# Shaping a nanobody against a bacterial acetyltransferase

The target, an acetyltransferase from Pseudomonadota or possibly one domain of it: MEQQVLEEALRRVAEATRAACVRAAADGYERAGLGGLCEAGRWEMALDSIQSLDVKAIIGELSKVSSEASGADERDRAS

The starting binder, a nanobody of 126 residues: QVQLQESGGGLVQAGGSLRLSCAASGSGFIFSLMGWYRQAPGKEREFVAGIFIRGGAHYADSVKGRFTISRDNAKNTVYLQMNSLKPEDTAVYYCAVVARPSSSSSSSGSSKDWYWGQGTQVTVSS

In silico complex, binder last:
Amino acid sequence: MEQQVLEEALRRVAEATRAACVRAAADGYERAGLGGLCEAGRWEMALDSIQSLDVKAIIGELSKVSSEASGADERDRAS
Amino acid sequence: QVQLQESGGGLVQAGGSLRLSCAASGSGFIFSLMGWYRQAPGKEREFVAGIFIRGGAHYADSVKGRFTISRDNAKNTVYLQMNSLKPEDTAVYYCAVVARPSSSSSSSGSSKDWYWGQGTQVTVSS
């Protein structure tokens, strides 16, 4: 039971990270394209965008979603 | 806040050379791309050359073989060596940089991702 819960948590982090990489690549490619770079330059910007991802920010977003789904009651009940 | 300081523009005869420099200031910023754009009168701004933090350099076809871009990552400075200049190279040259997102930097920079200099005039006389 604990092993299965851990595996699901790891899967959620992995899926969020992959989604973030895909979005970063697409955004970087488009950003370089708007700047008039050729295909090689667009590819290089996409890679740089993946490399500059903030893993702490990805984890922070997962914590917010979990907090909003299960229990943001603390602020609502405070005073 | 990112500030760009350009230098090296001027008047030169055809066949001559100029070297542009642009120093980017902004504590805590990492510039993934540093480069140069130019705008001639009556024309749209166009890409000239860009260089990534790892050294990948890219050029517009019209300047390949004549212009060389380089950067000094320790100084956040990009250089454009312009050789064999032609009258058609006459334009205002703008330094441009793309900053990586940073937790310590302003969010306004991340919304646009591009920072631009004021421009420096390059005039090539025939």

Residues are numbered sequentially along each chain, not by an antibody scheme. The site is mostly helical. At its center, binder Leu33, Phe47 and Phe52 meet target Leu37, while binder Leu33, Phe52 and Val98 meet target Met45. The binder's Tyr37 hydrogen-bonds to the backbone of target Gly35, and its Trp114 rests on target Arg31 and Gly35. Polar links join binder Ser32 and Arg100 to target Asp48, binder Arg54 to target Gln51, and binder His58 to target Glu44.

Every structure and outcome here comes from computer prediction, and none is measured. Each design is made from the best design so far and compared with it. Changes always refer to the binder, whose binding loops are CDR1, CDR2 and CDR3.

## Design 1

True or false: changing Gly56 to Leu and Asp113 to Pro is predicted to favor binding.

Result: False; it is predicted to disfavor binding strongly.

Gly56 in CDR2 only grazes target Glu44, and Asp113 in CDR3 only grazes target Arg31, yet the new design has no reliable pose. These faint contacts do not explain the loss. Replacing glycine and introducing proline both restrict a backbone, so loop shape may be responsible.

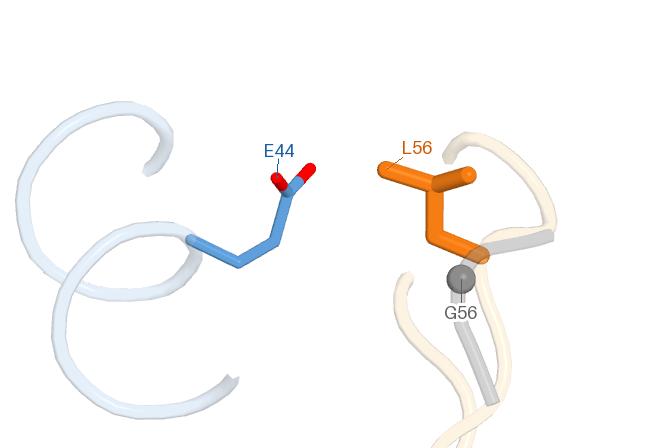
Gly56 to Leu near target Glu44, with the old side chain gray, the new one orange and target residues blue. In every panel, a dashed line is a polar contact in that particular model; the description keeps to bonds found in a majority of the models.

## Design 2

Could changing His58 to Phe and Arg100 to Ser weaken the predicted interaction?

Result: Yes, it likely weakens it greatly.

His58 in CDR2 lies on target Ala40 and Gly41 and hydrogen-bonds to Glu44. Arg100 in CDR3 forms a salt bridge with target Asp48 and rests on Ser52. Phenylalanine cannot make that hydrogen bond, nor serine that salt bridge. No convincing complex emerges, and either change could be the cause.

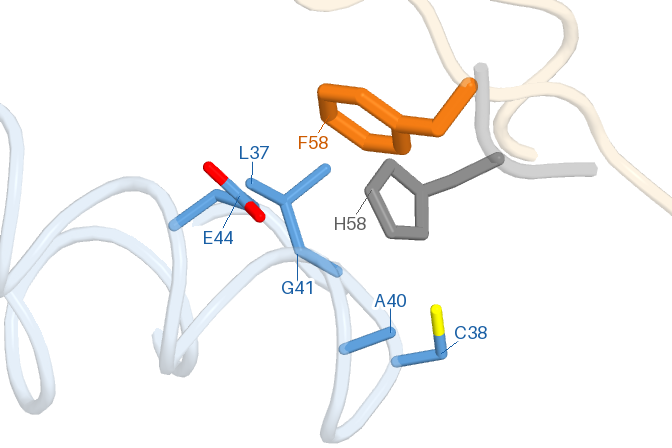
His58 to Phe beside target Ala40, Gly41 and Glu44.

## Design 3

How does changing Ser32 to His, Val98 to Leu and Ser111 to Gly affect predicted affinity?

Result: It probably leaves it about the same.

In CDR1, His32 keeps the serine's hydrogen bond to target Asp48 and also presses against it. In CDR3, Leu98 covers target Arg31 and Met45 as valine does, and Gly111 brushes target Asp27 where serine has no steady partner. Binder Ser110 gains a hydrogen bond to target Asp27, and binder Lys112 reaches Met45. The added contacts bring no clear benefit, and the changes are not kept.

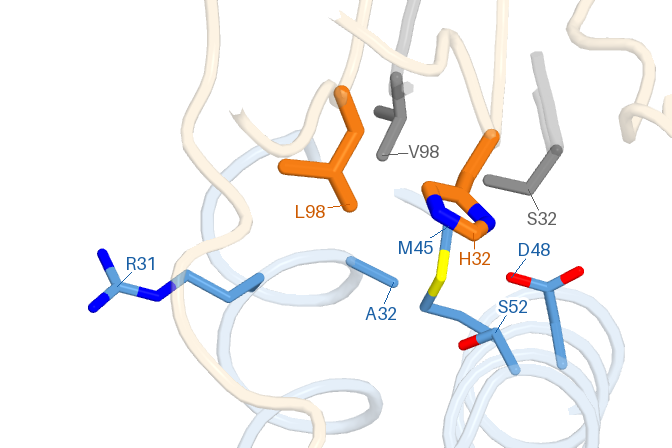
Val98 to Leu and Ser32 to His near target Arg31, Met45 and Asp48.

## Design 4

With Leu33 changed to Gly, Gly56 to Ala and Asp113 to Glu, is predicted binding increased, decreased or unchanged?

Result: Sharply decreased.

The binder no longer settles into a dependable position. Leu33 in CDR1 spans the hydrophobic target residues Leu37 and Met45, and glycine offers no side chain to cover them. That is a plausible cause, although the lightly engaged positions 56 and 113 change too.

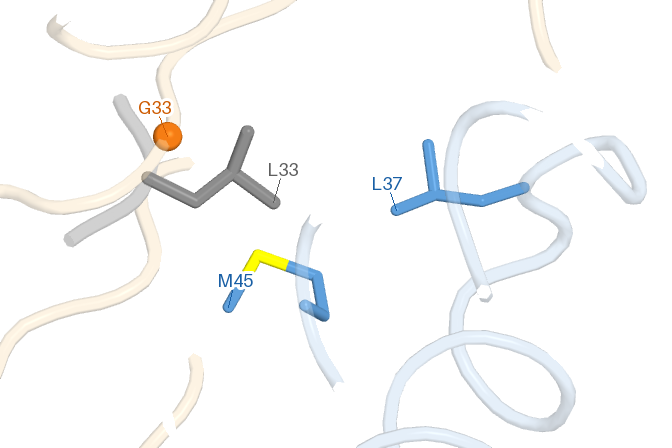
Leu33 to Gly beside target Leu37 and Met45.

## Design 5

True or false: changing His58 to Leu and Asp113 to Tyr is predicted to favor binding.

Result: False; it is predicted to disfavor binding.

Leu58 still touches target Gly41 but loses Ala40 and the hydrogen bond to Glu44. Tyr113 finds no lasting partner. The binder shifts, so that its Phe52 leaves target Leu37 while its Lys112 gains a salt bridge to Asp48 and contact with Ser49. These gains apparently fail to repay the losses.

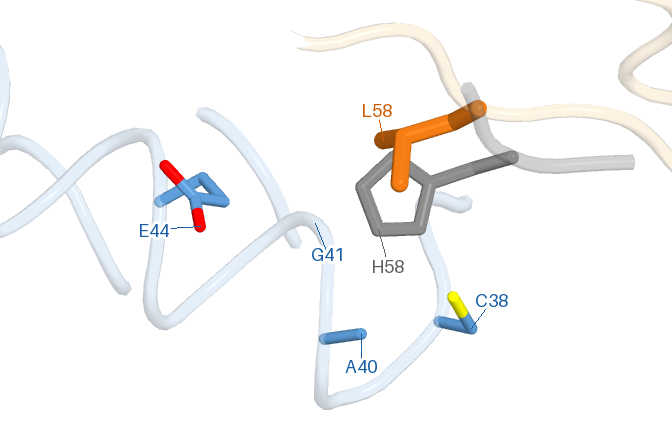
His58 to Leu beside target Ala40, Gly41 and Glu44.

## Design 6

Could changing Phe52 to Lys, Gly56 to Tyr and Arg100 to Leu weaken the predicted interaction?

Result: Yes, it likely weakens it severely.

Phe52 in CDR2 spreads over target Leu37, Gly41, Glu44 and Met45. Lysine puts a charge on this partly hydrophobic surface, tyrosine adds bulk at position 56, and Leu100 cannot pair with target Asp48. With no trustworthy pose, their effects cannot be separated.

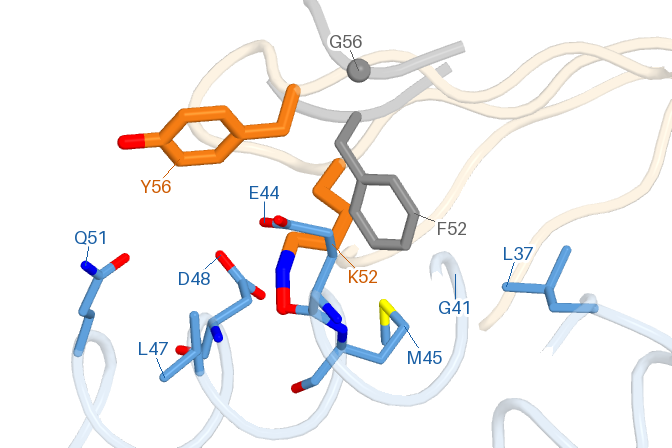
Phe52 to Lys and Gly56 to Tyr near target Leu37, Gly41, Glu44 and Met45.

## Design 7

How does changing Ser32 to Thr and Arg54 to Tyr affect predicted affinity?

Result: It probably lowers it a great deal.

Ser32 hydrogen-bonds to target Asp48, and Arg54 in CDR2 to target Gln51. Both replacements can form hydrogen bonds, yet the predicted placement becomes uncertain. Threonine's branching or tyrosine's rigid ring may fit poorly, but the contacts cannot settle this.

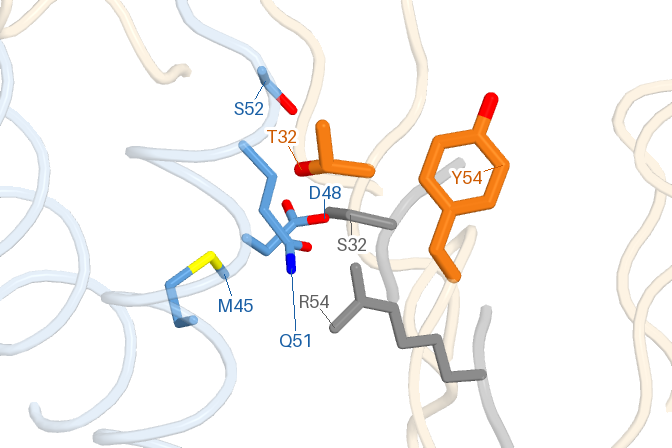
Ser32 to Thr and Arg54 to Tyr near target Asp48 and Gln51.

## Design 8

With Ser32 changed to Glu and Arg100 to Lys, is predicted binding increased, decreased or unchanged?

Result: Decreased.

Glu32 hydrogen-bonds to target Ser52 but brings its negative charge against Asp48. Lys100 keeps contact with Ser52 and loses the salt bridge to Asp48. That aspartate thus trades favorable partners for a repelling one, which probably outweighs binder Lys112's new contacts with target Arg31 and Ser49.

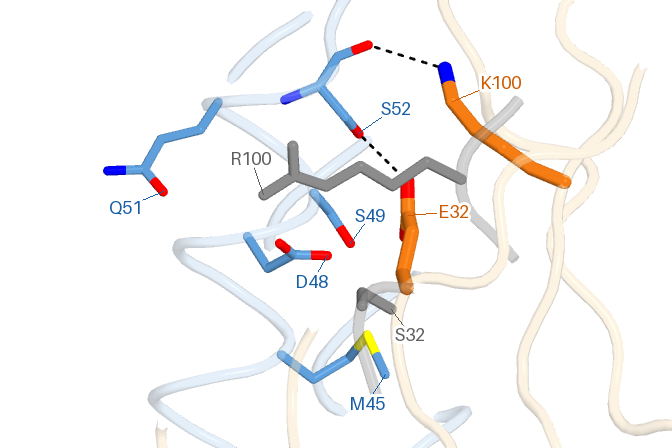
Ser32 to Glu and Arg100 to Lys near target Asp48 and Ser52.

## Design 9

True or false: changing His58 to Phe and Ser103 to Gly is predicted to favor binding.

Result: False; it is predicted to disfavor binding heavily.

As in design 2, a binder carrying Phe58 has no reliable pose. Here the other change is at a CDR3 position without steady target contact. Suspicion therefore falls on losing His58 and its hydrogen bond to target Glu44, though glycine could also loosen the loop.

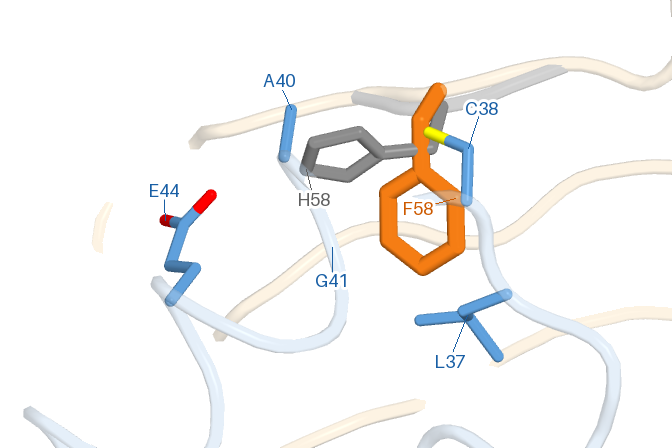
His58 to Phe, laid onto the earlier design's pose, near target Ala40, Gly41 and Glu44.

## Design 10

Could changing Arg54 to Lys, Arg100 to Asn and Asp113 to Tyr weaken the predicted interaction?

Result: Unlikely; it should stay similar.

Lys54 merely skims target Gln51, Asn100 skims Ser52, and Tyr113 has no steady contact. However, the binder shifts, and its Lys112 takes over the salt bridge to target Asp48 while lying against Met45 and Ser49. This suggests that Arg100 is replaceable when another positive group serves Asp48. The starting design remains the best so far.

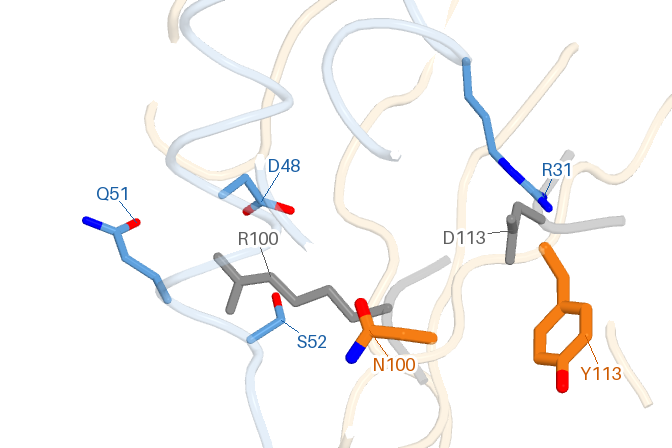
Arg100 to Asn and Asp113 to Tyr with target Arg31, Asp48 and Ser52.

## Design 11

How does changing Phe52 to Tyr and Pro101 to Tyr affect predicted affinity?

Result: It probably lowers it sharply.

No credible pose is found. Tyrosine adds only a hydroxyl at position 52, but that group may be hard to accommodate near target Leu37 and Met45. Alternatively, Pro101, which has no steady target contact, may be holding CDR3 in shape.

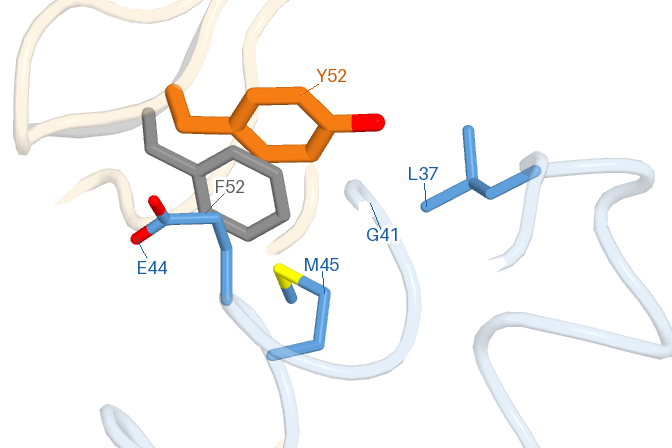
Phe52 to Tyr beside target Leu37, Gly41, Glu44 and Met45.

## Design 12

With Gly56 changed to Tyr, Val98 to Tyr and Asp113 to Met, is predicted binding increased, decreased or unchanged?

Result: Greatly decreased.

The complex is again poorly defined. The space at position 98, against target Arg31 and Met45, accepts leucine in design 3 but may be too small for tyrosine. Like designs 1, 4 and 6, this one also replaces Gly56, so crowding at 98 is only one possibility.

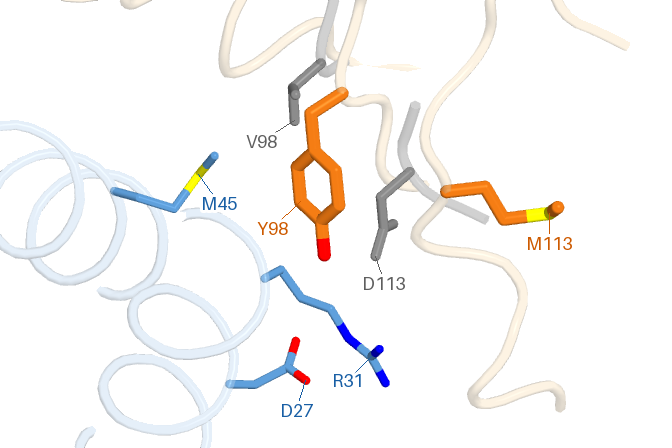
Val98 to Tyr and Asp113 to Met near target Asp27, Arg31 and Met45.

## Design 13

True or false: changing Ser104 to Tyr and Ser106 to Gly is predicted to favor binding.

Result: True; binding is predicted to improve.

Neither CDR3 serine has a steady target contact. Tyr104 now lays its ring against target Ala24, Ser52 and Leu53, and its backbone hydrogen-bonds to that of Asp54. The backbone of Gly106 hydrogen-bonds to target Arg23.

Elsewhere, binder Phe52 reaches target Asp48, and binder Arg54 forms a salt bridge with it. Binder Arg100 leaves target Ser52 and approaches the like-charged Arg31. The gain probably comes from anchoring an idle loop segment on additional surface. Both changes are carried forward.

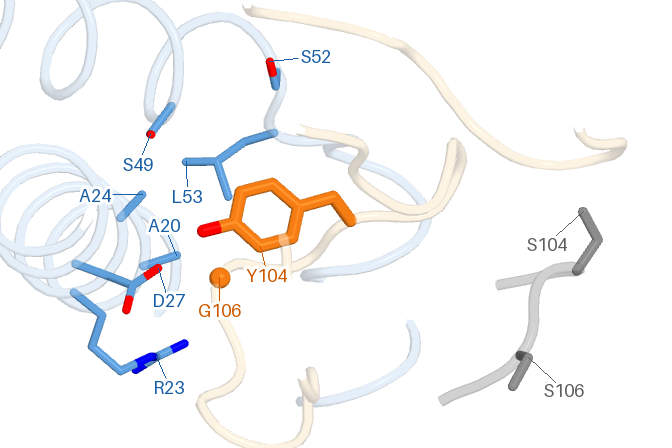
Ser104 to Tyr and Ser106 to Gly, with the old binder laid onto the new pose, near target Arg23, Ala24, Ser52 and Leu53.

## Design 14

Could changing Leu33 to Arg, Ser110 to Thr and Ser111 to Ile weaken the predicted interaction?

Result: Yes, it likely weakens it drastically.

The binder loses its well-defined placement. The two CDR3 serines only brush target Arg31, whereas Arg33 would bring a long, charged side chain to the hydrophobic patch around target Leu37. Together with design 4, this suggests a need for a nonpolar side chain at 33, though neither design isolates it.

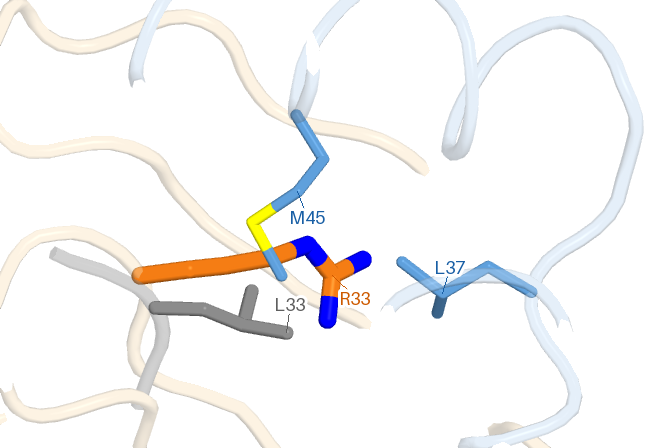
Leu33 to Arg beside target Leu37 and Met45.

## Design 15

How does changing Ser103 to Lys and Tyr104 to Phe affect predicted affinity?

Result: It probably lowers it.

Lys103 grazes target Asp54 and Ala57 just as serine does, forming no salt bridge. Phe104 keeps the tyrosine's contacts and adds target Ser49. The visible loss is the hydrogen bond from binder Gly106 to target Arg23. The loop may sit differently, but which change is responsible is unclear.

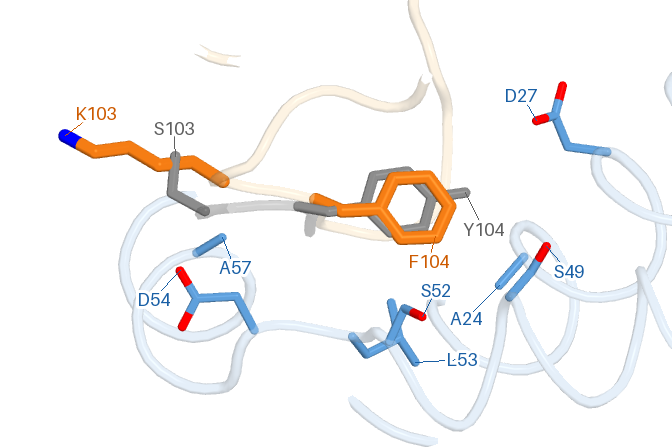
Tyr104 to Phe and Ser103 to Lys near target Ala24, Leu53, Asp54 and Ala57.

## Design 16

With Phe52 changed to Asp, Arg54 to Gly and His58 to Ile, is predicted binding increased, decreased or unchanged?

Result: Steeply decreased.

No dependable pose survives this remodeling of CDR2. Asp52 would place a negative charge near target Glu44 and Asp48 and uncover Met45. Gly54 cannot reach target Asp48 or Gln51, and Ile58 has no side-chain hydrogen bond to offer Glu44. Any of these could contribute.

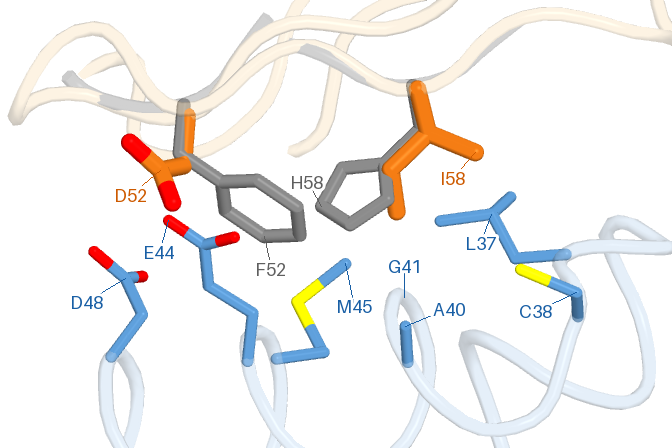
Phe52 to Asp and His58 to Ile, laid onto the earlier design's pose, near target Glu44, Met45 and Asp48.

## Design 17

True or false: changing Val98 to Leu, Ser103 to Gly and Lys112 to Leu is predicted to favor binding.

Result: True; stronger binding is predicted.

In the best design so far, Val98 touches only target Met45, while Leu98 also reaches Arg31 and Ala32. Lys112 has no steady partner, but Leu112 lies against target Arg31 and Met45 and hydrogen-bonds to Arg31 through its backbone. Gly103, like serine, only skims target Asp54 and Ala57.

Binder Ser110 gains a hydrogen bond to target Arg31, and binder Arg100 no longer crowds that charge. Coverage also rearranges: binder Ser32 replaces Leu33 on target Met45, and binder Trp114 replaces Phe52 on target Leu37. Leu98 brings no clear gain in design 3, so the benefit may depend on its neighbors. All three changes are kept.

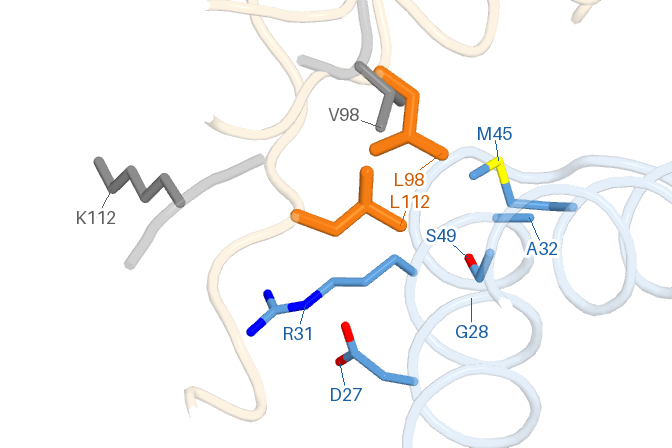
Val98 to Leu and Lys112 to Leu near target Arg31, Ala32 and Met45.

## The resulting binder

Design 17 is the best overall: QVQLQESGGGLVQAGGSLRLSCAASGSGFIFSLMGWYRQAPGKEREFVAGIFIRGGAHYADSVKGRFTISRDNAKNTVYLQMNSLKPEDTAVYYCAVLARPSGYSGSSGSSLDWYWGQGTQVTVSS

It carries Leu98, Gly103, Tyr104, Gly106 and Leu112, all in CDR3. It is predicted to bind far better than the starting design, although its modelled interface is only moderately certain.

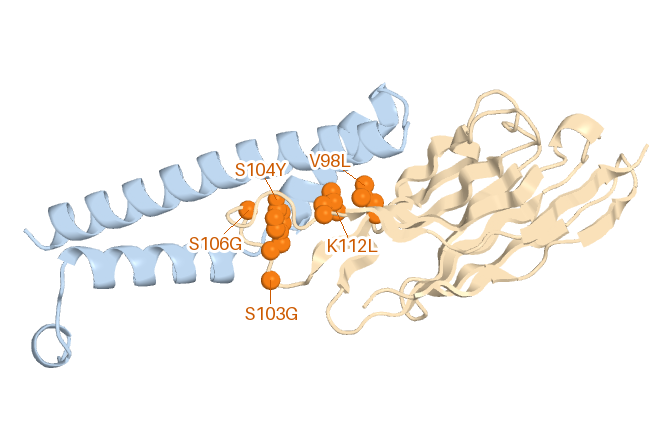
The whole final complex, with the target pale blue, the binder pale orange and side chains that differ from the start as orange spheres.

## What this target wants

Because every design combines changes, preferences at single positions are inferences. The predictions favor nonpolar cover for target Leu37 and Met45, supplied by binder Leu33, Phe47, Phe52 and Trp114. They also favor leucines at 98 and 112, against Met45 and the long side chain of target Arg31.

Around this core, they favor matched polar partners. Binder His58 serves target Glu44, Tyr37 serves the Gly35 backbone, and Ser110 and Asp113 serve Arg31. Target Asp48 appears to want a hydrogen-bond donor at binder position 32 and a positive partner, here Arg54. Tyr104 with Gly106 extends the interface to target Arg23, Ala24, Leu53 and Asp54.

The predictions argue against acidic side chains near target Asp48, against charge or lost bulk at binder positions 33 and 52, and against nonpolar replacements for His58. Replacing Gly56 or placing tyrosine at 52 or 98 also looks risky. Overall, they favor preserving CDR1 and CDR2 while giving loosely engaged parts of CDR3 a closer fit to the target.